Substitutions in a nanobody modelled against an Lrp/AsnC family regulator

The target was a bacterial transcriptional regulator of the Lrp/AsnC family, or possibly one domain of it. The site lay mostly in loops and mixed hydrophobic, acidic and basic side chains.

Target sequence: MTGIESMVLTTLRDGRLPCAFAFRLAREHNWSAAQVGAEADRLGVRISRCQLGLFGYDCFRQKGLVQQLADIPGDVAISLRAAAVDETIACAALWRIAEEHGLPRIAIACAAETMGLLVSPCQLGCF

Starting nanobody: DVQLQASGGGSVQAGGSLRLSCVASQNIRRLNFIGWYRQVPGSQRERVALIYYDTLRYAGSVEGRFTISRDNAKNSIYLQMNNLKPEDSAVYYCRAYSRRPYWGQGTQVTVSS

Co-folded model of the target and the binder:
């Protein structure tokens, strides 16, 4: 399908596809996030600026934007533990938890990082 | 179907250094989740250092002392271990994930006081 390939290739920033732009393409063209992610992978296009802050941020910050927290609200911790499987937690689950608690996605990602949870799968299929 | 071969273990006194190597049978450039785990007898394997997309993750106990790196041309990843402590003694495994986990055979690291 030349449409999705063309849209991915014309939406790049610095040779990469920002996560938010991938979701915008999916929404605007009625594609799933997974379809856009799979096309990027097929084309050898890396995803940048993960909306959870986990990866795709250049500079010297090799851990991305997430940070360890001194404290995690108890209700957030409960939600994260309930959604985790074998010390992993899905990106989509973190987005849902962020919405449920009225918190930014990166804040929930920092809580997950602090609890030792590894995010997988990425909604775009990065891992 | 990724085959991994780990090497570089050995015995060293506390404060010493070792460098572990892991050679993969396949092109590792496309592996987004690859790194090192370790296991002390009677315990579960723990994550030590991972290449996780374009970021690195280290266990808190090794951060600042261990450095993971990769050489895509040699299909290899490395773990440079500096300022070793007796509690770092373990069998070290390299791991790759491609739809499912693949483990290398372990290499023993022994750090004496």
């Amino acid at each position: 399908m030349t449409g999705i390939e063309s849209m991915v290739l014309t939406t790049l920033r610095d040779g990469r596809l920002p996560c938010a732009f991938a979701f915008r393409l999916a929404r605007e063209h009625n594609w799933s996030a997974a379809q856009v992610g799979a096309e990027a992978d097929r084309l050898g296009v890396r995803i940048s600026r993960c909306q959870l802050g986990l990866f795709g941020y250049d500079c010297f910050r090799q851990k991305g934007l997430v940070q360890q927290l001194a404290d995690i609200p108890g209700d957030v911790a409960i939600s994260l533990r309930a959604a985790a499987v074998d010390e992993t937690i899905a990106c989509a689950a973190l987005w849902r938890i962020a919405e449920e608690h009225g918190l930014p996605r990166i804040a929930i990602a920092c809580a997950a990082e602090t609890m030792g949870l590894l995010v997988s799968p990425c909604q775009l299929g990065c891992f | 179907d990724v085959q991994l071969q780990a090497s570089g273990g050995g015995s060293v006194q506390a404060g010493g250094s070792l460098r572990l190597s892991c050679v993969a049978s396949q092109n590792i450039r496309r592996l987004n989740f690859i790194g090192w785990y370790r296991q002390v007898p009677g315990s579960q394997r723990e994550r030590v250092a991972l290449i996780y997309y374009d970021t690195l993750r280290y266990a808190g106990s090794v951060e600042g002392r261990f450095t993971i790196s990769r050489d895509n041309a040699k299909n290899s990843i490395y773990l440079q271990m500096n300022n070793l402590k007796p509690e770092d003694s373990a069998v070290y495994y390299c791991r790759a994930y491609s739809r499912r986990p693949y483990w290398g055979q372990g290499t023993q690291v022994t750090v004496s006081s």

All structures and outcomes described here came from computation, not from measurement. Residues were numbered sequentially along each chain, without an antibody numbering scheme. Each mutant was built on, and compared with, the best design so far, termed the incumbent.

Mutant 1. Relative to the starting design, asparagine 32 to alanine with leucine 56 to threonine weakened the predicted association. In CDR1, Asn32 had hydrogen-bonded to target Arg46 and the Cys126 backbone, whereas alanine only packed against target Phe127. In CDR2, position 56 lost its backbone hydrogen bond with target Gln62. Either loss could have mattered.

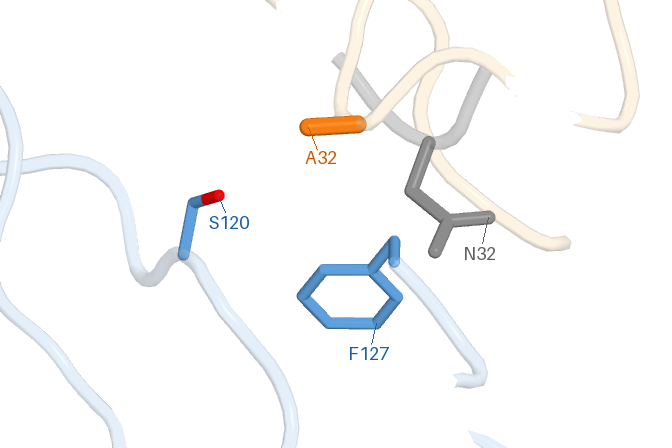
Asparagine 32 to alanine near target Ser120 and Phe127, with the old side chain gray, the new one orange and target residues blue. Throughout, dashed lines are the polar contacts of just the one model drawn; some don't hold up in repeat predictions, and the text doesn't count them.

Mutant 2. Tyrosine 52 to phenylalanine with aspartate 54 to glutamate was predicted to be strongly affinity-lowering. No reliable pose emerged. Tyr52 had hydrogen-bonded to the target's Val119 backbone, and Asp54 to its Gly56 backbone. Removing a hydroxyl or lengthening the acid may have spoiled this close fit of CDR2.

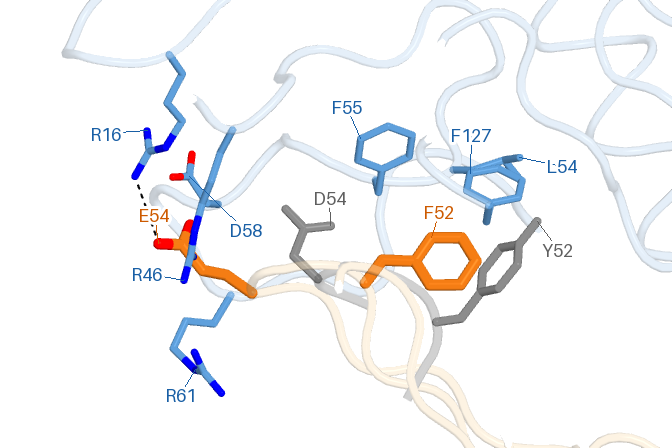
Tyrosine 52 to phenylalanine and aspartate 54 to glutamate, with target Leu54, Phe55, Asp58 and Phe127.

Mutant 3. Tyrosine 53 to phenylalanine with threonine 55 to serine produced much weaker modelled binding, with no dependable placement. Tyr53 had lain against target Phe55 and Phe127, among others, and hydrogen-bonded to the Ile47 backbone. Thr55 had packed against target Phe55, Gln62 and Lys63. The losses of a hydroxyl and a methyl group could not be weighed separately.

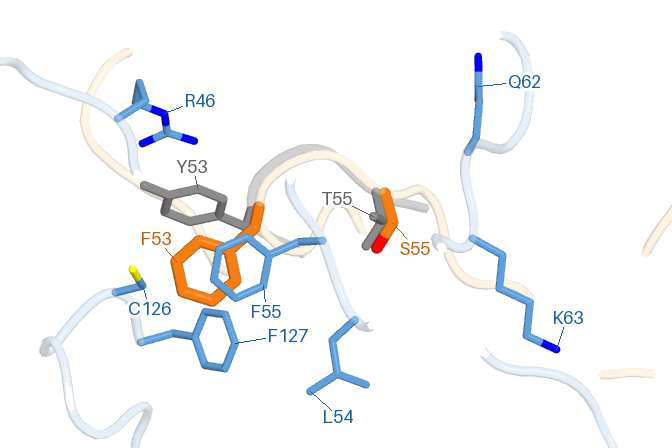
Tyrosine 53 to phenylalanine and threonine 55 to serine, with target Arg46, Phe55, Gln62 and Lys63.

Mutant 4. Following serine 98 to arginine, the nanobody was expected to bind more tightly. This CDR3 serine had made no lasting contact, whereas the long, positive arginine formed a salt bridge with target Asp41, a plausible source of the gain. Binder Phe33 also gained packing against target Phe127. The mutant became the incumbent.

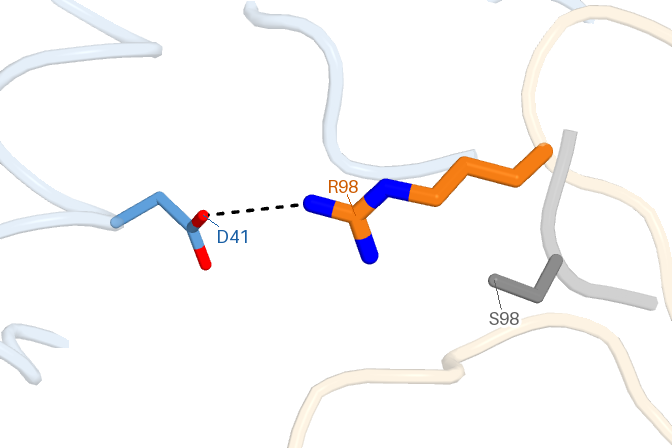
Serine 98 to arginine, with target Asp41.

Mutant 5. Threonine 55 to serine, on its own, severely undermined the predicted interaction. Serine hydrogen-bonded to the target's Leu54 backbone but gave up threonine's packing, and neighbouring Asp54 of the binder lost contact with target Phe55. In this setting, the hydrogen bond apparently could not replace the methyl group.

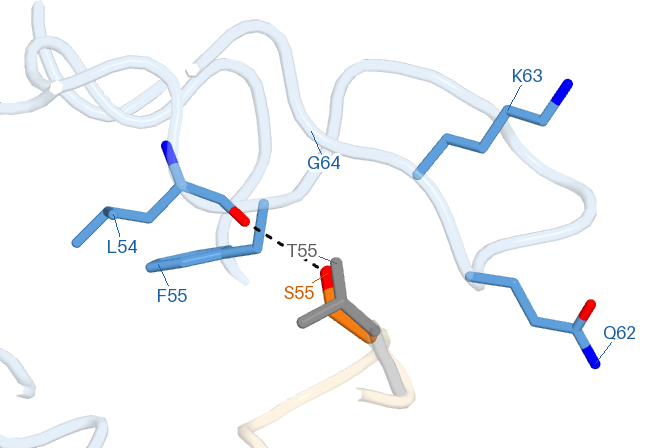
Threonine 55 to serine, with target Leu54, Phe55, Gln62 and Lys63.

Mutant 6. Arginine 29 to leucine with asparagine 32 to alanine greatly weakened the computed association, leaving the pose uncertain. Arg29 had had no steady partner, while alanine could not supply Asn32's hydrogen bonds to target Arg46 and Cys126. Neither substitution could be singled out.

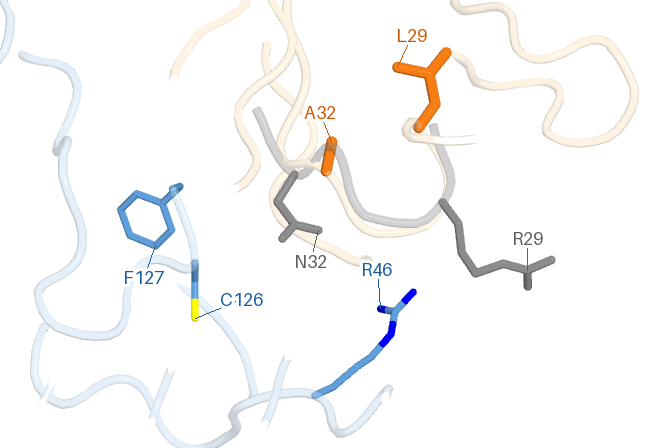
Arginine 29 to leucine and asparagine 32 to alanine, with target Arg46, Cys126 and Phe127.

Mutant 7. Arginine 30 to tyrosine with tyrosine 97 to tryptophan was modelled as sharply affinity-lowering. The complex could not be placed with confidence. The first substitution removed the charge that had paired with target Asp41; the second enlarged a CDR3 ring resting on target Ser120 and Phe127, possibly crowding it.

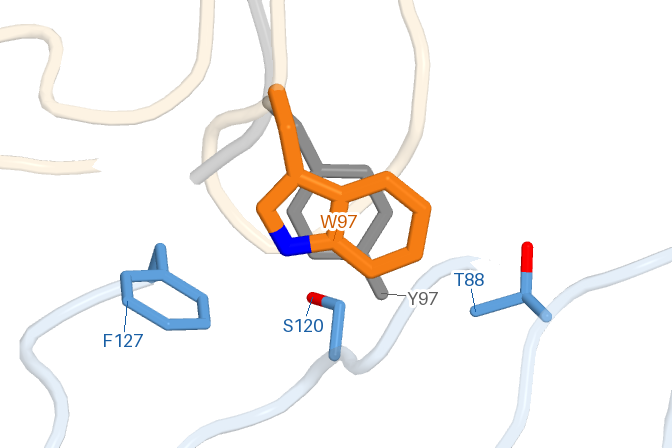
Tyrosine 97 to tryptophan, with target Thr88, Ser120 and Phe127.

Mutant 8. Threonine 55 to glycine produced far weaker predicted binding and no credible pose. Glycine offered no side chain to target Phe55, Gln62 or Lys63 and may have loosened CDR2.

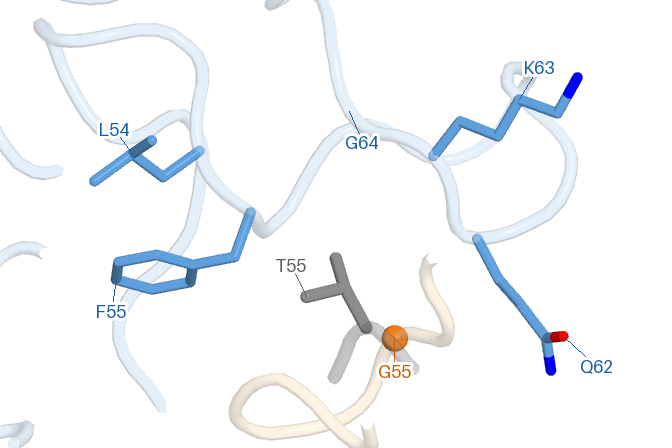
Threonine 55 to glycine, with target Phe55, Gln62 and Lys63.

Mutant 9. After threonine 55 to serine with arginine 57 to tyrosine, the nanobody was expected to bind much less tightly. No convincing arrangement was found. Neutral tyrosine could not reproduce Arg57's salt bridge with target Glu113, but serine alone had already been damaging, leaving tyrosine's share unclear.

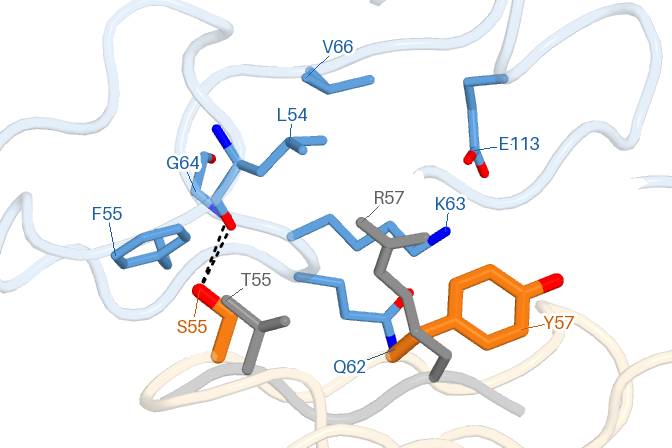
Threonine 55 to serine and arginine 57 to tyrosine, with target Phe55, Lys63 and Glu113.

Mutant 10. Asparagine 32 to alanine with threonine 55 to serine reinforced the predicted interaction. The pose shifted: Ala32 only grazed target Val119, Ser120 and Phe127, and Ser55 had no steady contact. Binder Phe33 and Tyr52 left target Phe127, gaining packing on target Thr88 and Leu118, respectively. Since Ser55 alone had fared badly, the two smaller residues together probably permitted a different seating. Both were carried into the new incumbent.

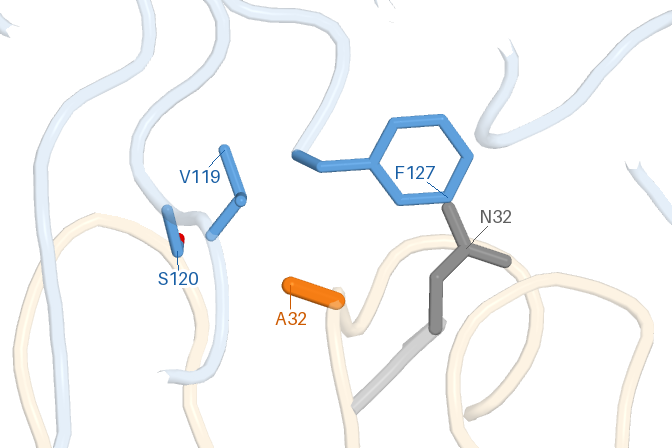
Asparagine 32 to alanine, with target Val119, Ser120 and Phe127.

Mutant 11. Relative to the new incumbent, tyrosine 97 to serine markedly weakened the modelled association, and no pose was trustworthy. The ring had covered target Thr88 and Ser120, a surface that serine was probably too small to span.

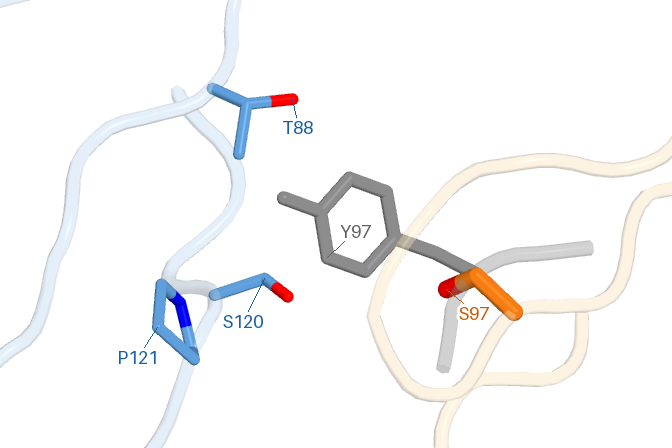
Tyrosine 97 to serine, with target Thr88, Ser120 and Pro121.

Mutant 12. Arginine 99 to glutamate was predicted to be strongly affinity-lowering. Arg99, in CDR3, had hydrogen-bonded to the target's Gly125 backbone, whereas glutamate found no lasting partner. Its carboxylate cannot donate a hydrogen bond to a backbone carbonyl, which may explain the loss.

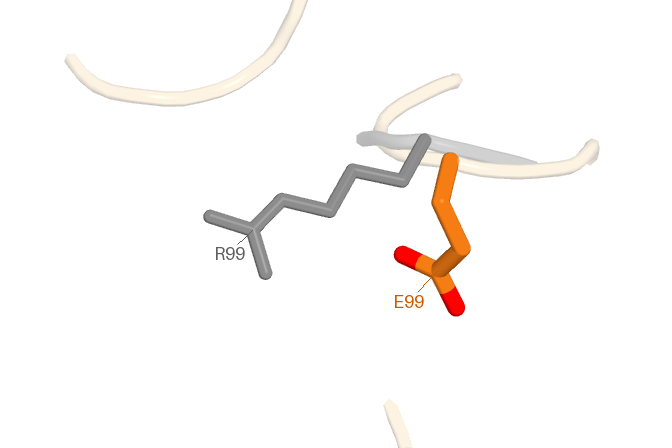
Arginine 99 to glutamate, with no target residue near enough to be drawn.

Mutant 13. Arginine 29 to alanine with arginine 95 to leucine produced much weaker computed binding. Alanine removed a positive charge near target Arg46, but leucine abandoned the salt bridges from CDR3 to target Asp86 and Glu87. Uncovering this acidic pair was the likelier cost, although it was not tested alone.

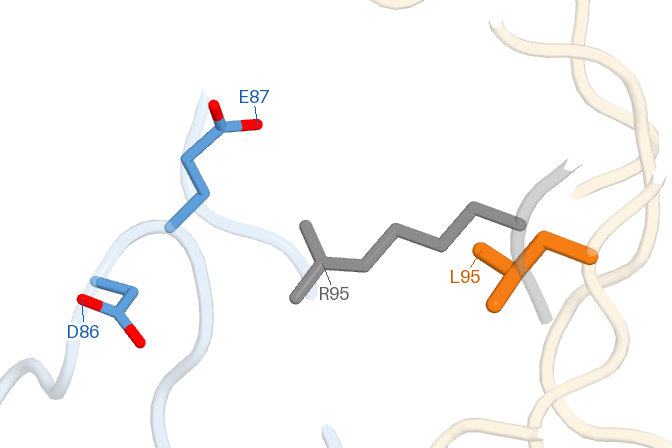
Arginine 95 to leucine, with target Asp86 and Glu87.

Mutant 14. Following phenylalanine 33 to glutamate, the nanobody was expected to bind far less tightly. The CDR1 ring had packed against target Thr88 and Leu118, whereas glutamate merely brushed target Leu118 and Phe127. The pose moved, and framework Tyr37 lost its hydrogen bond to target Glu87. A charge seemed ill suited to this hydrophobic patch.

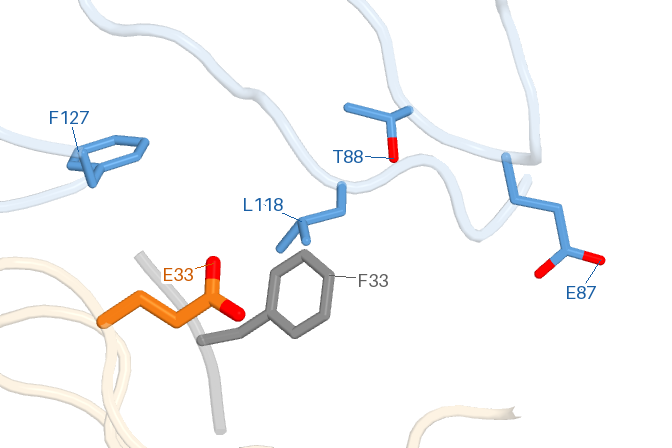
Phenylalanine 33 to glutamate, with target Glu87, Thr88, Leu118 and Phe127.

Mutant 15. Leucine 31 to arginine heavily undermined the predicted interaction. Leucine had scarcely reached target Phe127; arginine formed a salt bridge with target Asp41 and hydrogen bonds to the target's Gly125 and Phe127 backbone. However, the nanobody shifted, breaking the contacts of its Phe33 with target Thr88 and its Tyr37 with target Glu87. The local gains apparently came at the expense of the overall fit.

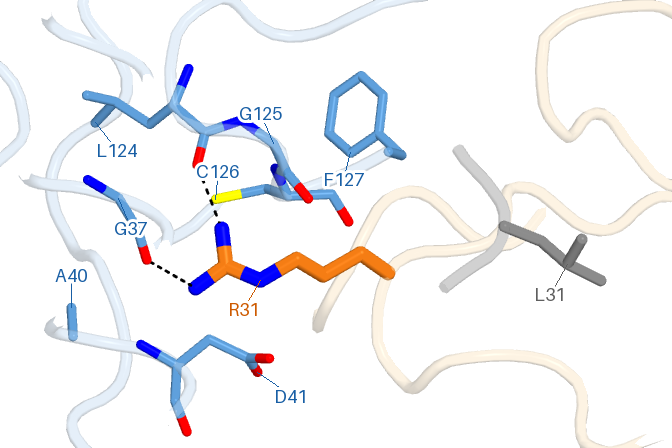
Leucine 31 to arginine, with target Asp41, Gly125 and Phe127.

Mutant 16. Leucine 31 to phenylalanine with tyrosine 97 to histidine strengthened the modelled association. Phe31 stayed at the fringe of target Phe127, and the smaller ring of His97 kept target Thr88 but released Ser120. Binder Ser55 gained packing on target Lys63, and binder Arg98 on target Phe127. These modest changes did not clearly explain the gain. The pair was retained in the new incumbent.

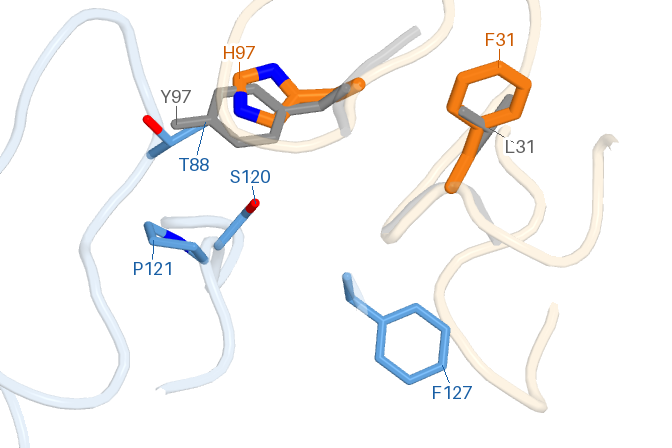
Leucine 31 to phenylalanine and tyrosine 97 to histidine, with target Thr88, Ser120 and Phe127.

Mutant 17. Phenylalanine 31 to tryptophan with arginine 57 to tyrosine was computed to be sharply affinity-lowering. Trp31 remained peripheral, while Tyr57 lost the salt bridge to target Glu113. The pose shifted, and binder Phe33 and Tyr37 again parted from target Thr88 and Glu87. Either added bulk or lost charge could have been responsible.

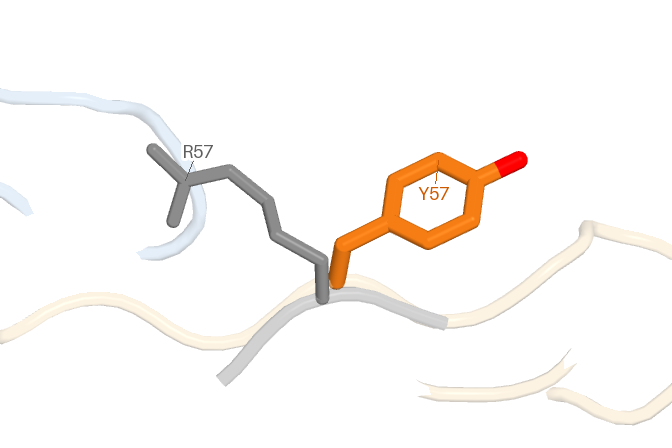
Arginine 57 to tyrosine, with no target residue within drawing range.

Mutant 18. Phenylalanine 33 to isoleucine with serine 55 to asparagine left predicted binding essentially unaltered. Isoleucine kept target Leu118 but not Thr88. Asparagine added hydrogen bonds to the target's Leu54 and Lys63 backbone, while binder Asp54 lost target Phe55 and Gly56, and binder Arg95 lost target Asp86. Gains and losses seemingly balanced, and the incumbent stood.

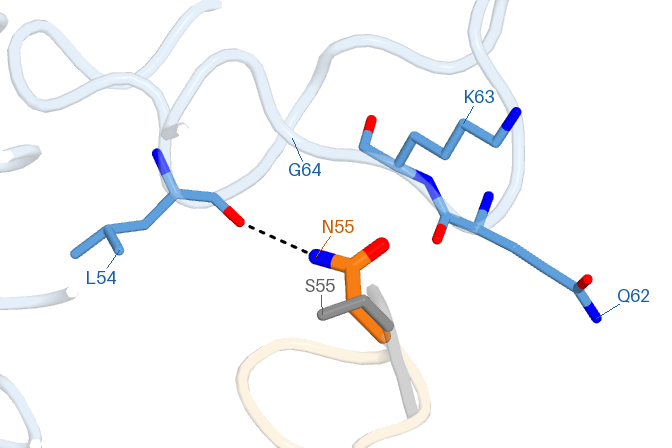
Serine 55 to asparagine, with target Leu54, Gln62 and Lys63.

Mutant 19. After arginine 57 to tyrosine with arginine 99 to histidine, the nanobody was expected to bind much less tightly, and its position was unresolved. Arg99 had by then only skimmed target Ser120, Pro121 and Gly125, so losing the charge of Arg57 opposite target Glu113 was the more evident, though unproven, cause.

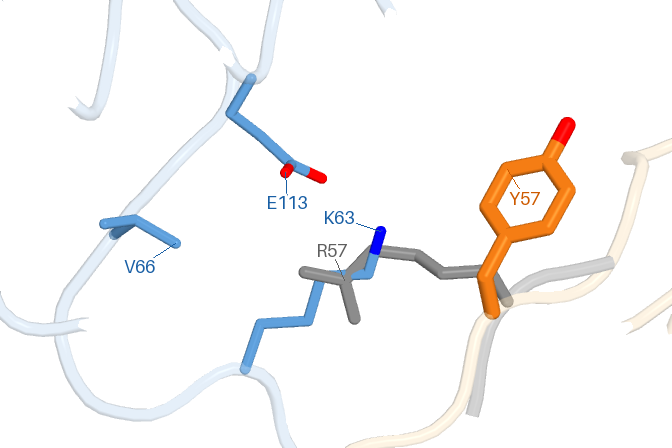
Arginine 57 to tyrosine, with target Lys63, Val66 and Glu113.

The best design was mutant 16, carrying Phe31, Ala32, Ser55, His97 and Arg98. Its interface was confidently modelled, and its predicted binding far exceeded that of the start.

Final nanobody: DVQLQASGGGSVQAGGSLRLSCVASQNIRRFAFIGWYRQVPGSQRERVALIYYDSLRYAGSVEGRFTISRDNAKNSIYLQMNNLKPEDSAVYYCRAHRRRPYWGQGTQVTVSS

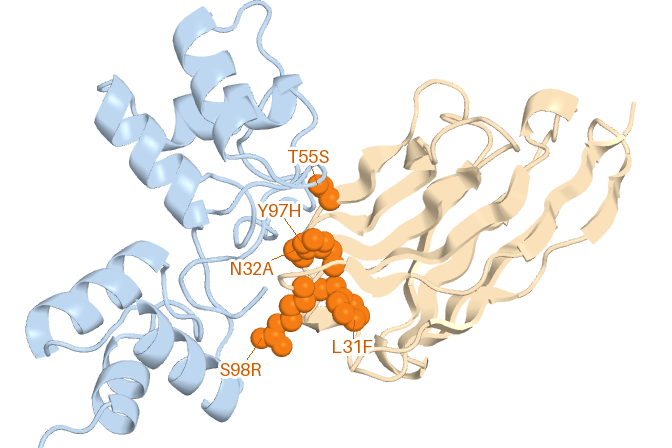
The final complex, with the target pale blue, the nanobody pale orange and side chains differing from the start as orange spheres.

The predictions favored positive binder residues opposite the target's acids: Arg30 at Asp41, Arg57 at Glu113, Arg95 at Asp86 and Glu87, and framework Arg47 at Glu87. They also favored binder Arg98, which finally met target Gly125 and Phe127. Target Leu118 was best covered by hydrophobic side chains, including Leu50 and phenylalanine or possibly isoleucine at binder position 33, and target Thr88 by a moderately sized ring at binder position 97. In CDR2, Tyr52, Tyr53 and Asp54 combined packing around target Leu54 and Phe55 with hydrogen bonds to the target's Val119 and Gly56 backbone.

The predictions disfavored glutamate at binder positions 33 and 99, serine at 97, arginine at 31, and every mutant that replaced Arg57 with tyrosine. Shrinking binder Thr55 was favored only together with Ala32, so those positions were best considered as a pair.